The target is ubiquitin-fold modifier-conjugating enzyme 1.

Target sequence: MADEATRKAVSQIPLLKTHAGPRDRALWPQRLKEEYQALIHFVEQNKAADNDWFRLESNADGTRWTGTCWYIHELLRYEFRLEFDIPVTYPDTAPEVAVPELDGKTAKMYRGGKICLTEHFAPLWARNAPRFGLAHLMALGLGPWLAVEIPDLISKGIVVHKERQAEPAAE

Starting minibinder: NFLREILKDPSFSLEELIFFLYALFFETQQRDLQRARRGGSPRARRRALRRARRDKERLKEAIESLIRQRRRRQQ

Predicted starting complex, target first:
């Protein structure tokens, strides 16, 4: 039941195979290839479902990641930068995603803008390592966090749309 | 449906269930709002906004009901 529920929530994201972190010089390149393949697949599925809500890219060795995410609230599209490092214990430990623009603006984040996922995310991640990767971090970590936090921050006036009426459609 | 099945599974903690409910809510809401934003008439956009607000309230109610159910088991 739990495995089936997890699969259903992320059924469009390929599971990863290689159990290797960035210190594993022999296998990390293979793991990194799997990460990009899963991310590309997930992004393409999101485009097809009219929910193209994030982009990620890495440095040359795949250890530092940056990106952008978008969230729609009250028909306005908000944009946030993303950054994170791959921990040395990856994939057994999920990366800590930072949203630097929100640093210090919500109790649901640690110093440096690192989002605070519930204490139950780490056991969920560990139960599925190495099958979960960066695409799963987005789908199960960041997405839900945005849905909980961004509307609240907007209602409090802490997050304001840059050009709410003037933002062009990205067509 | 998927939500009813995971809500009945005793192997999930309360906090895990809340997390999964928010994940499902995120995907459905964002798709619906993007579609309304891109191609909806003013009437369709208003309907999508009302649905998004209603679905969020239904999510809150489902979470509260789950919490109450778990508290009864502890008594």

All structures and outcomes described here are computed predictions, not laboratory measurements.

## Trial 1

How does the starting binder fare with p.Glu16Leu, p.Arg35Met and p.Arg37Trp?

It ranks far lower, so the start remains the working design. Originally, binder Glu16 and Arg35 form salt bridges with target Arg127 and Asp50, while Arg37 hydrogen-bonds to the target's Leu75 backbone. The variant cannot be placed reliably, leaving its contacts unknown and the blame unassigned.

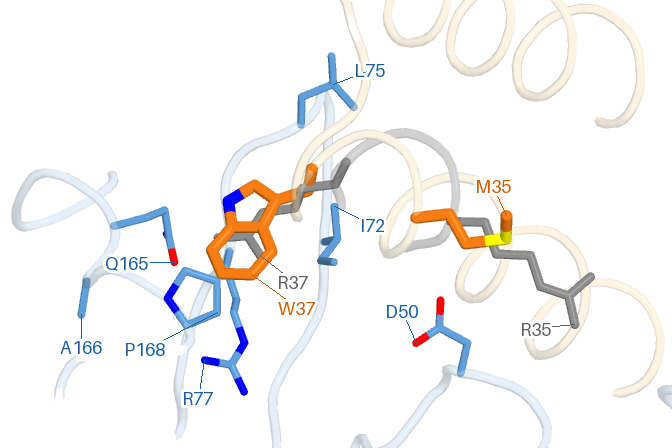
Mutations p.Arg37Trp and p.Arg35Met, old side chains gray and new orange, with target residues including Asp50, Ile72, Leu75 and Arg77 in blue. Only one of the repeated predictions is pictured each time, with dashes for its possible hydrogen bonds; some don't hold up in repeat predictions, and the text doesn't count them.

## Trial 2

What does p.Glu5Leu do in the binder's first helix?

It is predicted to be neutral and is not kept. Neither side chain steadily touches the target, although binder Ser13 gains a hydrogen bond to target Arg127.

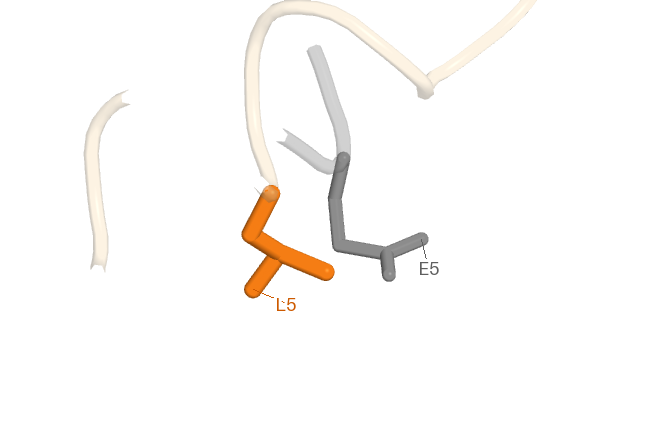
Mutation p.Glu5Leu, with the old binder overlaid on the new pose and no target residue nearby.

## Trial 3

What follows from p.Thr28Lys in the second helix?

The variant ranks higher and becomes the working design. Threonine has no stable partner, whereas lysine rests against target Met1, probably thanks to its longer reach.

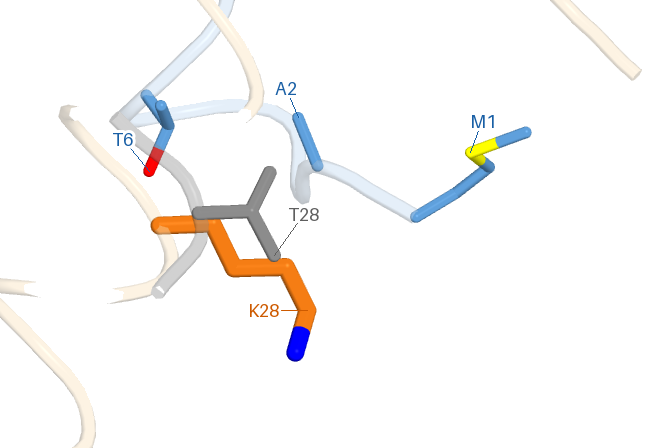
Mutation p.Thr28Lys with target Met1, Ala2 and Thr6.

## Trial 4

How do p.Gln29Lys and, in the third helix, p.Leu49Val fare together?

The pair is predicted to be very damaging and is dropped. Valine retains leucine's contacts with target Glu74 and Leu75, but lysine loses glutamine's hydrogen bond to target Tyr71, and binder Phe25 leaves target Ala147. This casts suspicion on position 29 without isolating it.

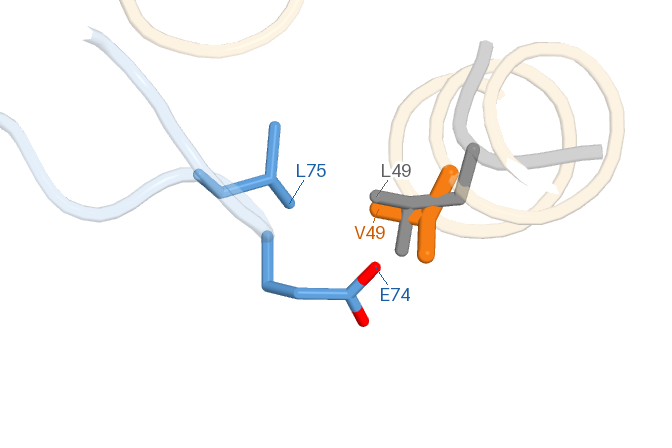
Mutation p.Leu49Val with target Glu74 and Leu75.

## Trial 5

What is the effect of p.Arg37Asn in the second helix?

It is expected to reduce affinity, so arginine stays. Arginine lies against target Ile72, Leu75 and Arg77; asparagine touches only Leu75, hydrogen-bonding to its backbone. Broader packing apparently outweighs the repulsion between neighboring arginines.

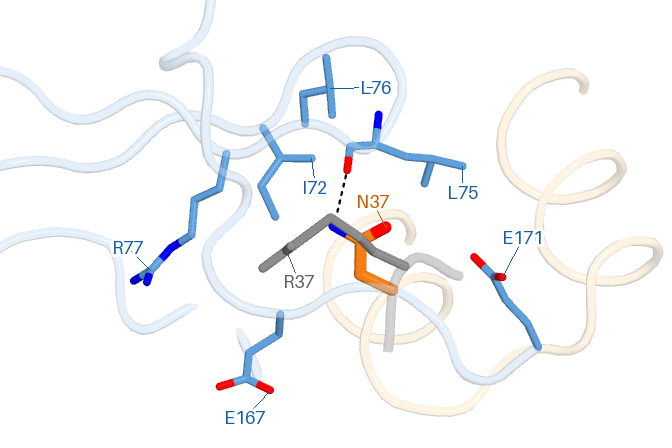
Mutation p.Arg37Asn with target Ile72, Leu75, Leu76 and Arg77.

## Trial 6

Where does the binder rank with p.Phe20Leu, p.Gln30Asn and p.Leu49Gln?

Far lower, and the set is discarded. Binder residue 20 now only grazes target Leu140. Residue 30 keeps its hydrogen bond to the target's Ile72 backbone but stops packing against Tyr71 and Ile72, and residue 49 loses target Glu74. Any of these losses could contribute.

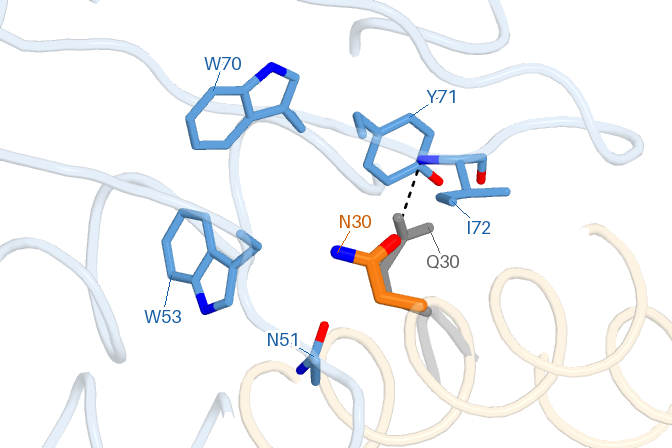
Mutation p.Gln30Asn with target Trp53, Tyr71 and Ile72.

## Trial 7

How does p.Phe2Val affect the design?

This first-helix mutation is predicted to be tolerated, without a gain, and is not adopted. Valine gives up phenylalanine's contact with target Arg7, which therefore seems dispensable.

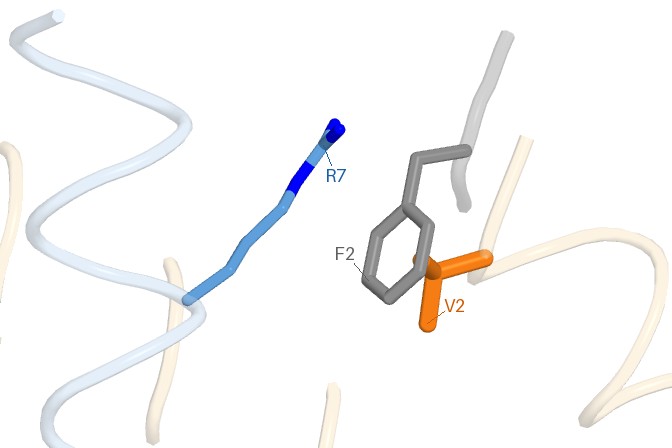
Mutation p.Phe2Val with target Arg7.

## Trial 8

What happens with p.Leu49Trp?

The variant ranks much lower, so leucine stays. Leucine meets target Glu74 and Leu75, but tryptophan meets only Glu74. The bulky ring plausibly fits poorly here, sacrificing a hydrophobic contact.

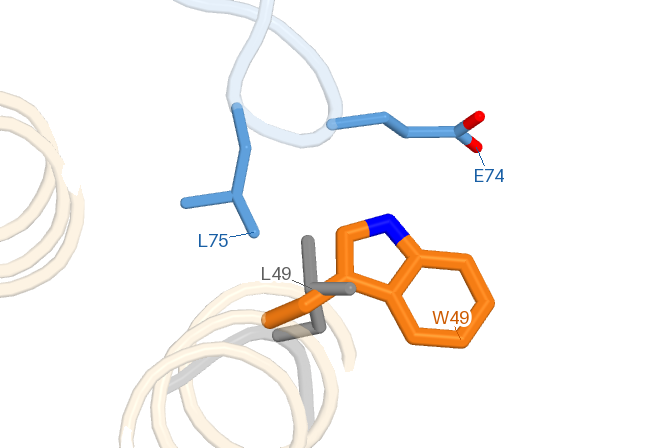
Mutation p.Leu49Trp with target Glu74 and Leu75.

## Trial 9

What comes of combining p.Phe2Leu, p.Phe12Tyr and p.Phe19Trp?

The combination is predicted to be beneficial, and all three enter the working design. In the binder's second helix, Trp19 keeps target His120 and Phe121, trades Leu124 for Leu117, Pro144 and Trp145, and hydrogen-bonds to the Leu140 backbone, which phenylalanine's ring cannot do.

In the binder's loop, previously unengaged position 12 now lies against target Leu124 and Arg127, and Ser11 hydrogen-bonds to that arginine. Target Arg7 passes from binder residue 2 to Leu3. The new aromatics probably drive the gain, though neither is tested alone.

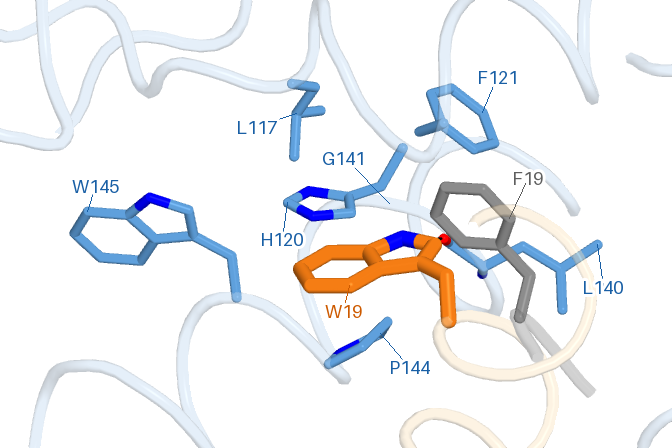
Mutation p.Phe19Trp with target Leu117, His120, Phe121, Leu140, Pro144 and Trp145.

## Trial 10

How do p.Arg31Leu, p.Gln34Glu and p.Arg35Thr fare in the second helix?

They are predicted to be highly deleterious and are rejected. The binder loses its arginines' salt bridges to target Asp3 and Asp50, and residue 34 keeps target Ile72 but leaves Asp50. Binder Asp32 also ends up near target Asp3. A more negative helix likely suits this acidic surface poorly.

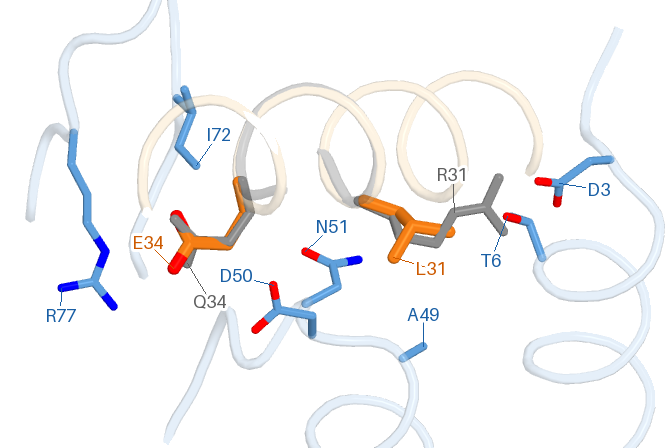
Mutations p.Arg31Leu and p.Gln34Glu with target Asp3, Ala49, Asp50, Asn51 and Ile72.

## Trial 11

What do p.Lys28Tyr and p.Gln34Leu do together?

They are expected to reduce affinity sharply, and neither is kept. Tyrosine retains target Asp3 and Thr6 but loses Ala2, while leucine keeps glutamine's partners. Binder Leu3 and Arg37 also lose target Arg7 and Ile72, respectively. Placing less polar groups beside target aspartates may be costly.

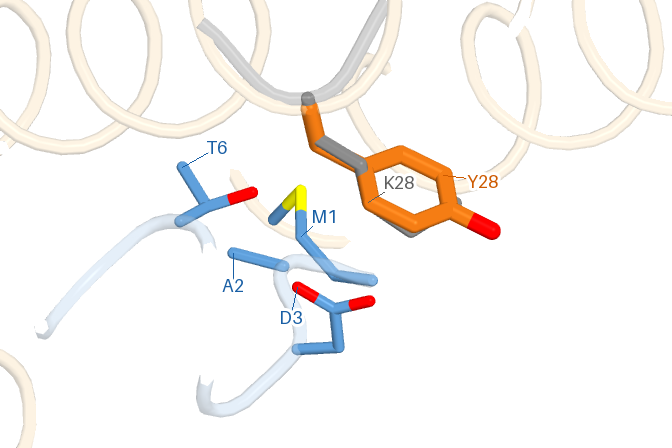
Mutation p.Lys28Tyr with target Met1, Ala2, Asp3 and Thr6.

## Trial 12

How does a variant with p.Leu24Ile, p.Gln34Ala and p.Asp55Thr compare?

It ranks lower and is set aside. Binder residue 24 loses target Val10 and only brushes Ala2, Thr6 and Arg7. Alanine scarcely reaches target Asp50 and Ile72, and third-helix residue 55 loses a faint touch on target Met1. Looser packing overall is a plausible cause.

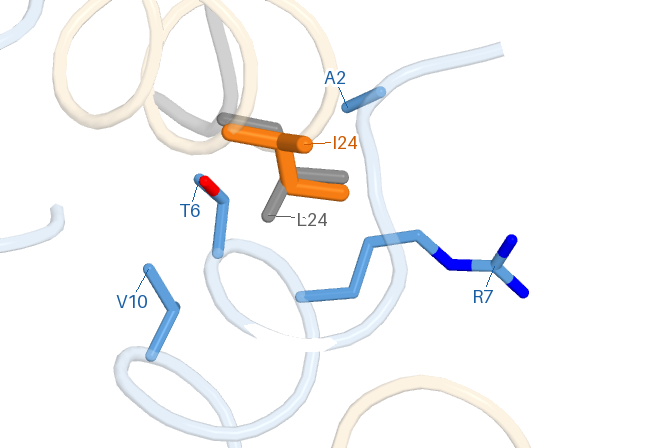
Mutation p.Leu24Ile with target Ala2, Thr6, Arg7 and Val10.

## Trial 13

What results from p.Leu33Tyr with p.Leu59Trp?

The pair is predicted to be very harmful and is dropped. Tyrosine extends from target Ile72 to His73 and Glu74, while third-helix residue 59 loses its light contact with target Met1. Binder Arg45 leaves target Leu75, and binder Glu16 loses a hydrogen bond to the target's Leu124 backbone. The added bulk may disturb the wider fit.

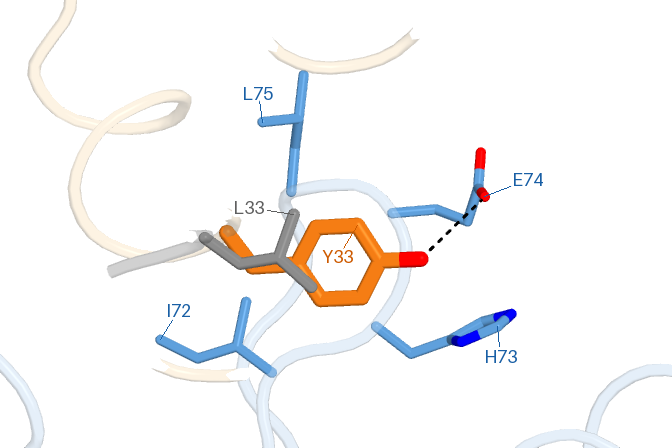
Mutation p.Leu33Tyr with target Ile72, His73, Glu74 and Leu75.

## Trial 14

Where do p.Glu16Val and p.Glu27Gln, both in the second helix, leave the design?

It ranks higher, and both join the working design. Valine gives up the salt bridge to target Arg127 and a hydrogen bond to Leu124, but adds His120 to its Pro123 and Leu124 contacts. Binder Asp9 now pairs with that arginine.

Residue 27 trades target Val10 for Phe42 and adds hydrogen bonds to target Asn46 and Trp53. An amide, able to both donate and accept, may suit this site better than a charge, but the mutations' contributions cannot be separated.

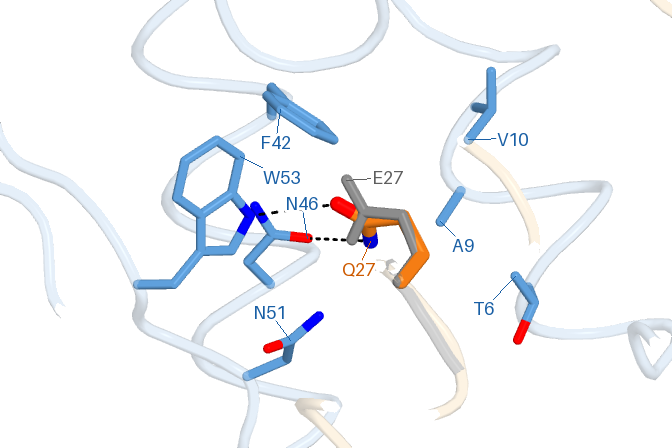
Mutation p.Glu27Gln with target Thr6, Phe42, Asn46, Asn51 and Trp53.

## Trial 15

What does p.Gln34Asn do?

It is predicted to be neutral, so glutamine stays. The shorter amide keeps target Ile72 and exchanges contact with Asp50 for a hydrogen bond to Asn51, apparently an even trade.

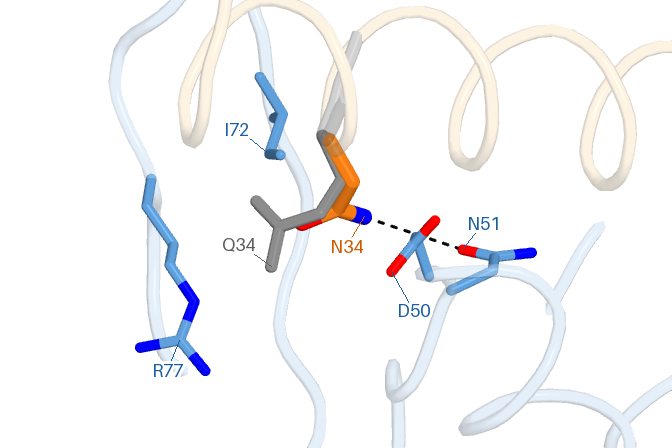
Mutation p.Gln34Asn with target Asp50, Asn51, Ile72 and Arg77.

## Trial 16

How does p.Asn1Ser fare at the binder's amino terminus?

The ranking is essentially unchanged, and asparagine remains. Neither residue makes lasting contact with the target.

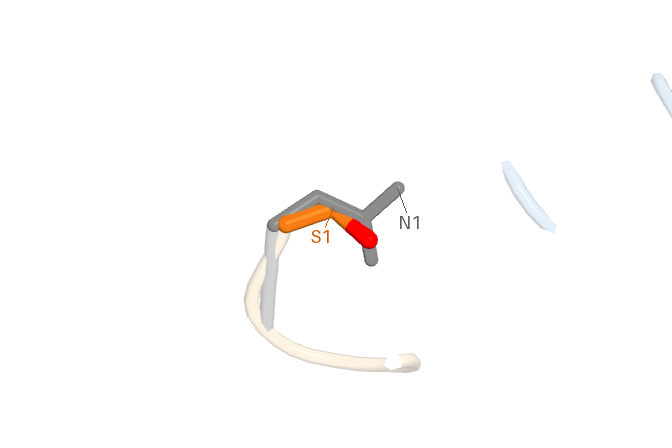
Mutation p.Asn1Ser, with no target residue close enough to draw.

## Trial 17

What is the effect of p.Leu33Ile in the second helix?

It is predicted to be harmless but no better, and is not adopted. Both side chains rest against target Ile72, suggesting that their similar size and hydrophobicity suffice.

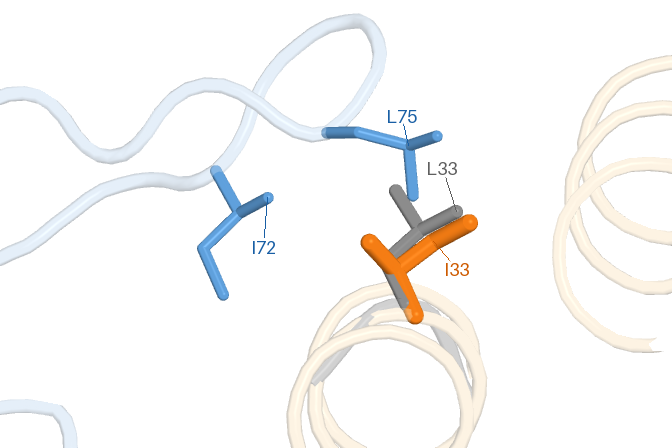
Mutation p.Leu33Ile with target Ile72 and Leu75.

## Trial 18

What happens with p.Tyr12Phe and p.Phe26Lys?

The variant ranks far lower and is rejected. Its position on the target is too uncertain to assign contacts. In the working design, Tyr12 hydrogen-bonds to target Asn128, and Phe26 nestles among target Trp53, Tyr71, Gly143, Leu146 and Ala147. A charge in that hydrophobic pocket is the likelier problem, although the missing hydroxyl may contribute.

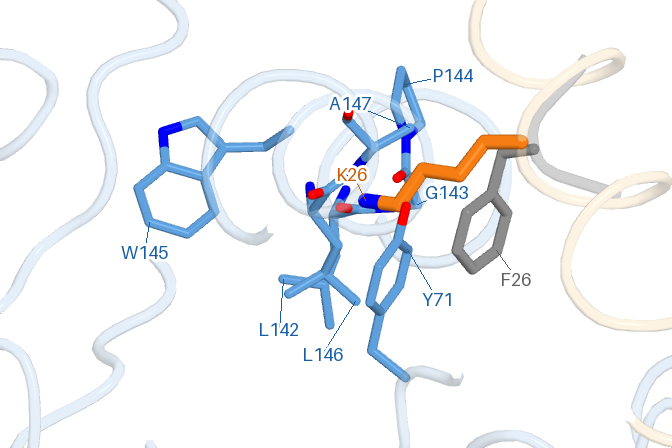
Mutation p.Phe26Lys overlaid on the earlier pose, with target Tyr71, Gly143, Leu146 and Ala147.

## What the target wants

The best design, from trial 14, ranks far higher than the start and has a confidently predicted interface. It carries p.Phe2Leu, p.Phe12Tyr, p.Glu16Val, p.Phe19Trp, p.Glu27Gln and p.Thr28Lys.

Final sequence: NLLREILKDPSYSLEVLIWFLYALFFQKQQRDLQRARRGGSPRARRRALRRARRDKERLKEAIESLIRQRRRRQQ

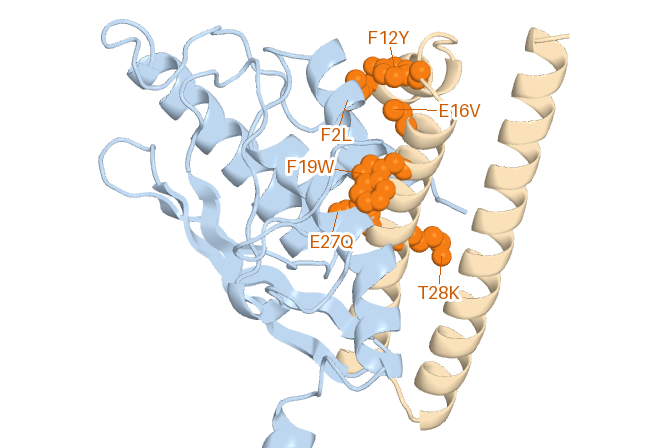
The final complex, with the target pale blue, the binder pale orange and side chains differing from the start as orange spheres.

The predictions favor an interface carried by the binder's second helix, with aromatic Trp19 and Phe26 in hydrophobic sites and with Val16 and loop residue Tyr12 covering target Leu124. They favor hydrogen-bonding glutamines at binder positions 27, 29 and 30, and either amide at 34. Long, positive side chains are preferred at 28, 31 and 35, near the target's amino terminus and Asp50, and at 37 for packing. Medium-sized aliphatic residues suit 24, 33 and 49.

The predictions disfavor tryptophan at binder position 49 and asparagine at 37, each tested alone. Less certainly, since the evidence comes from combined mutations, they argue against lysine at 26 or 29, bulky rings at 28 or 33, shorter side chains at 20 or 30, and removing the arginines that face the target's aspartates.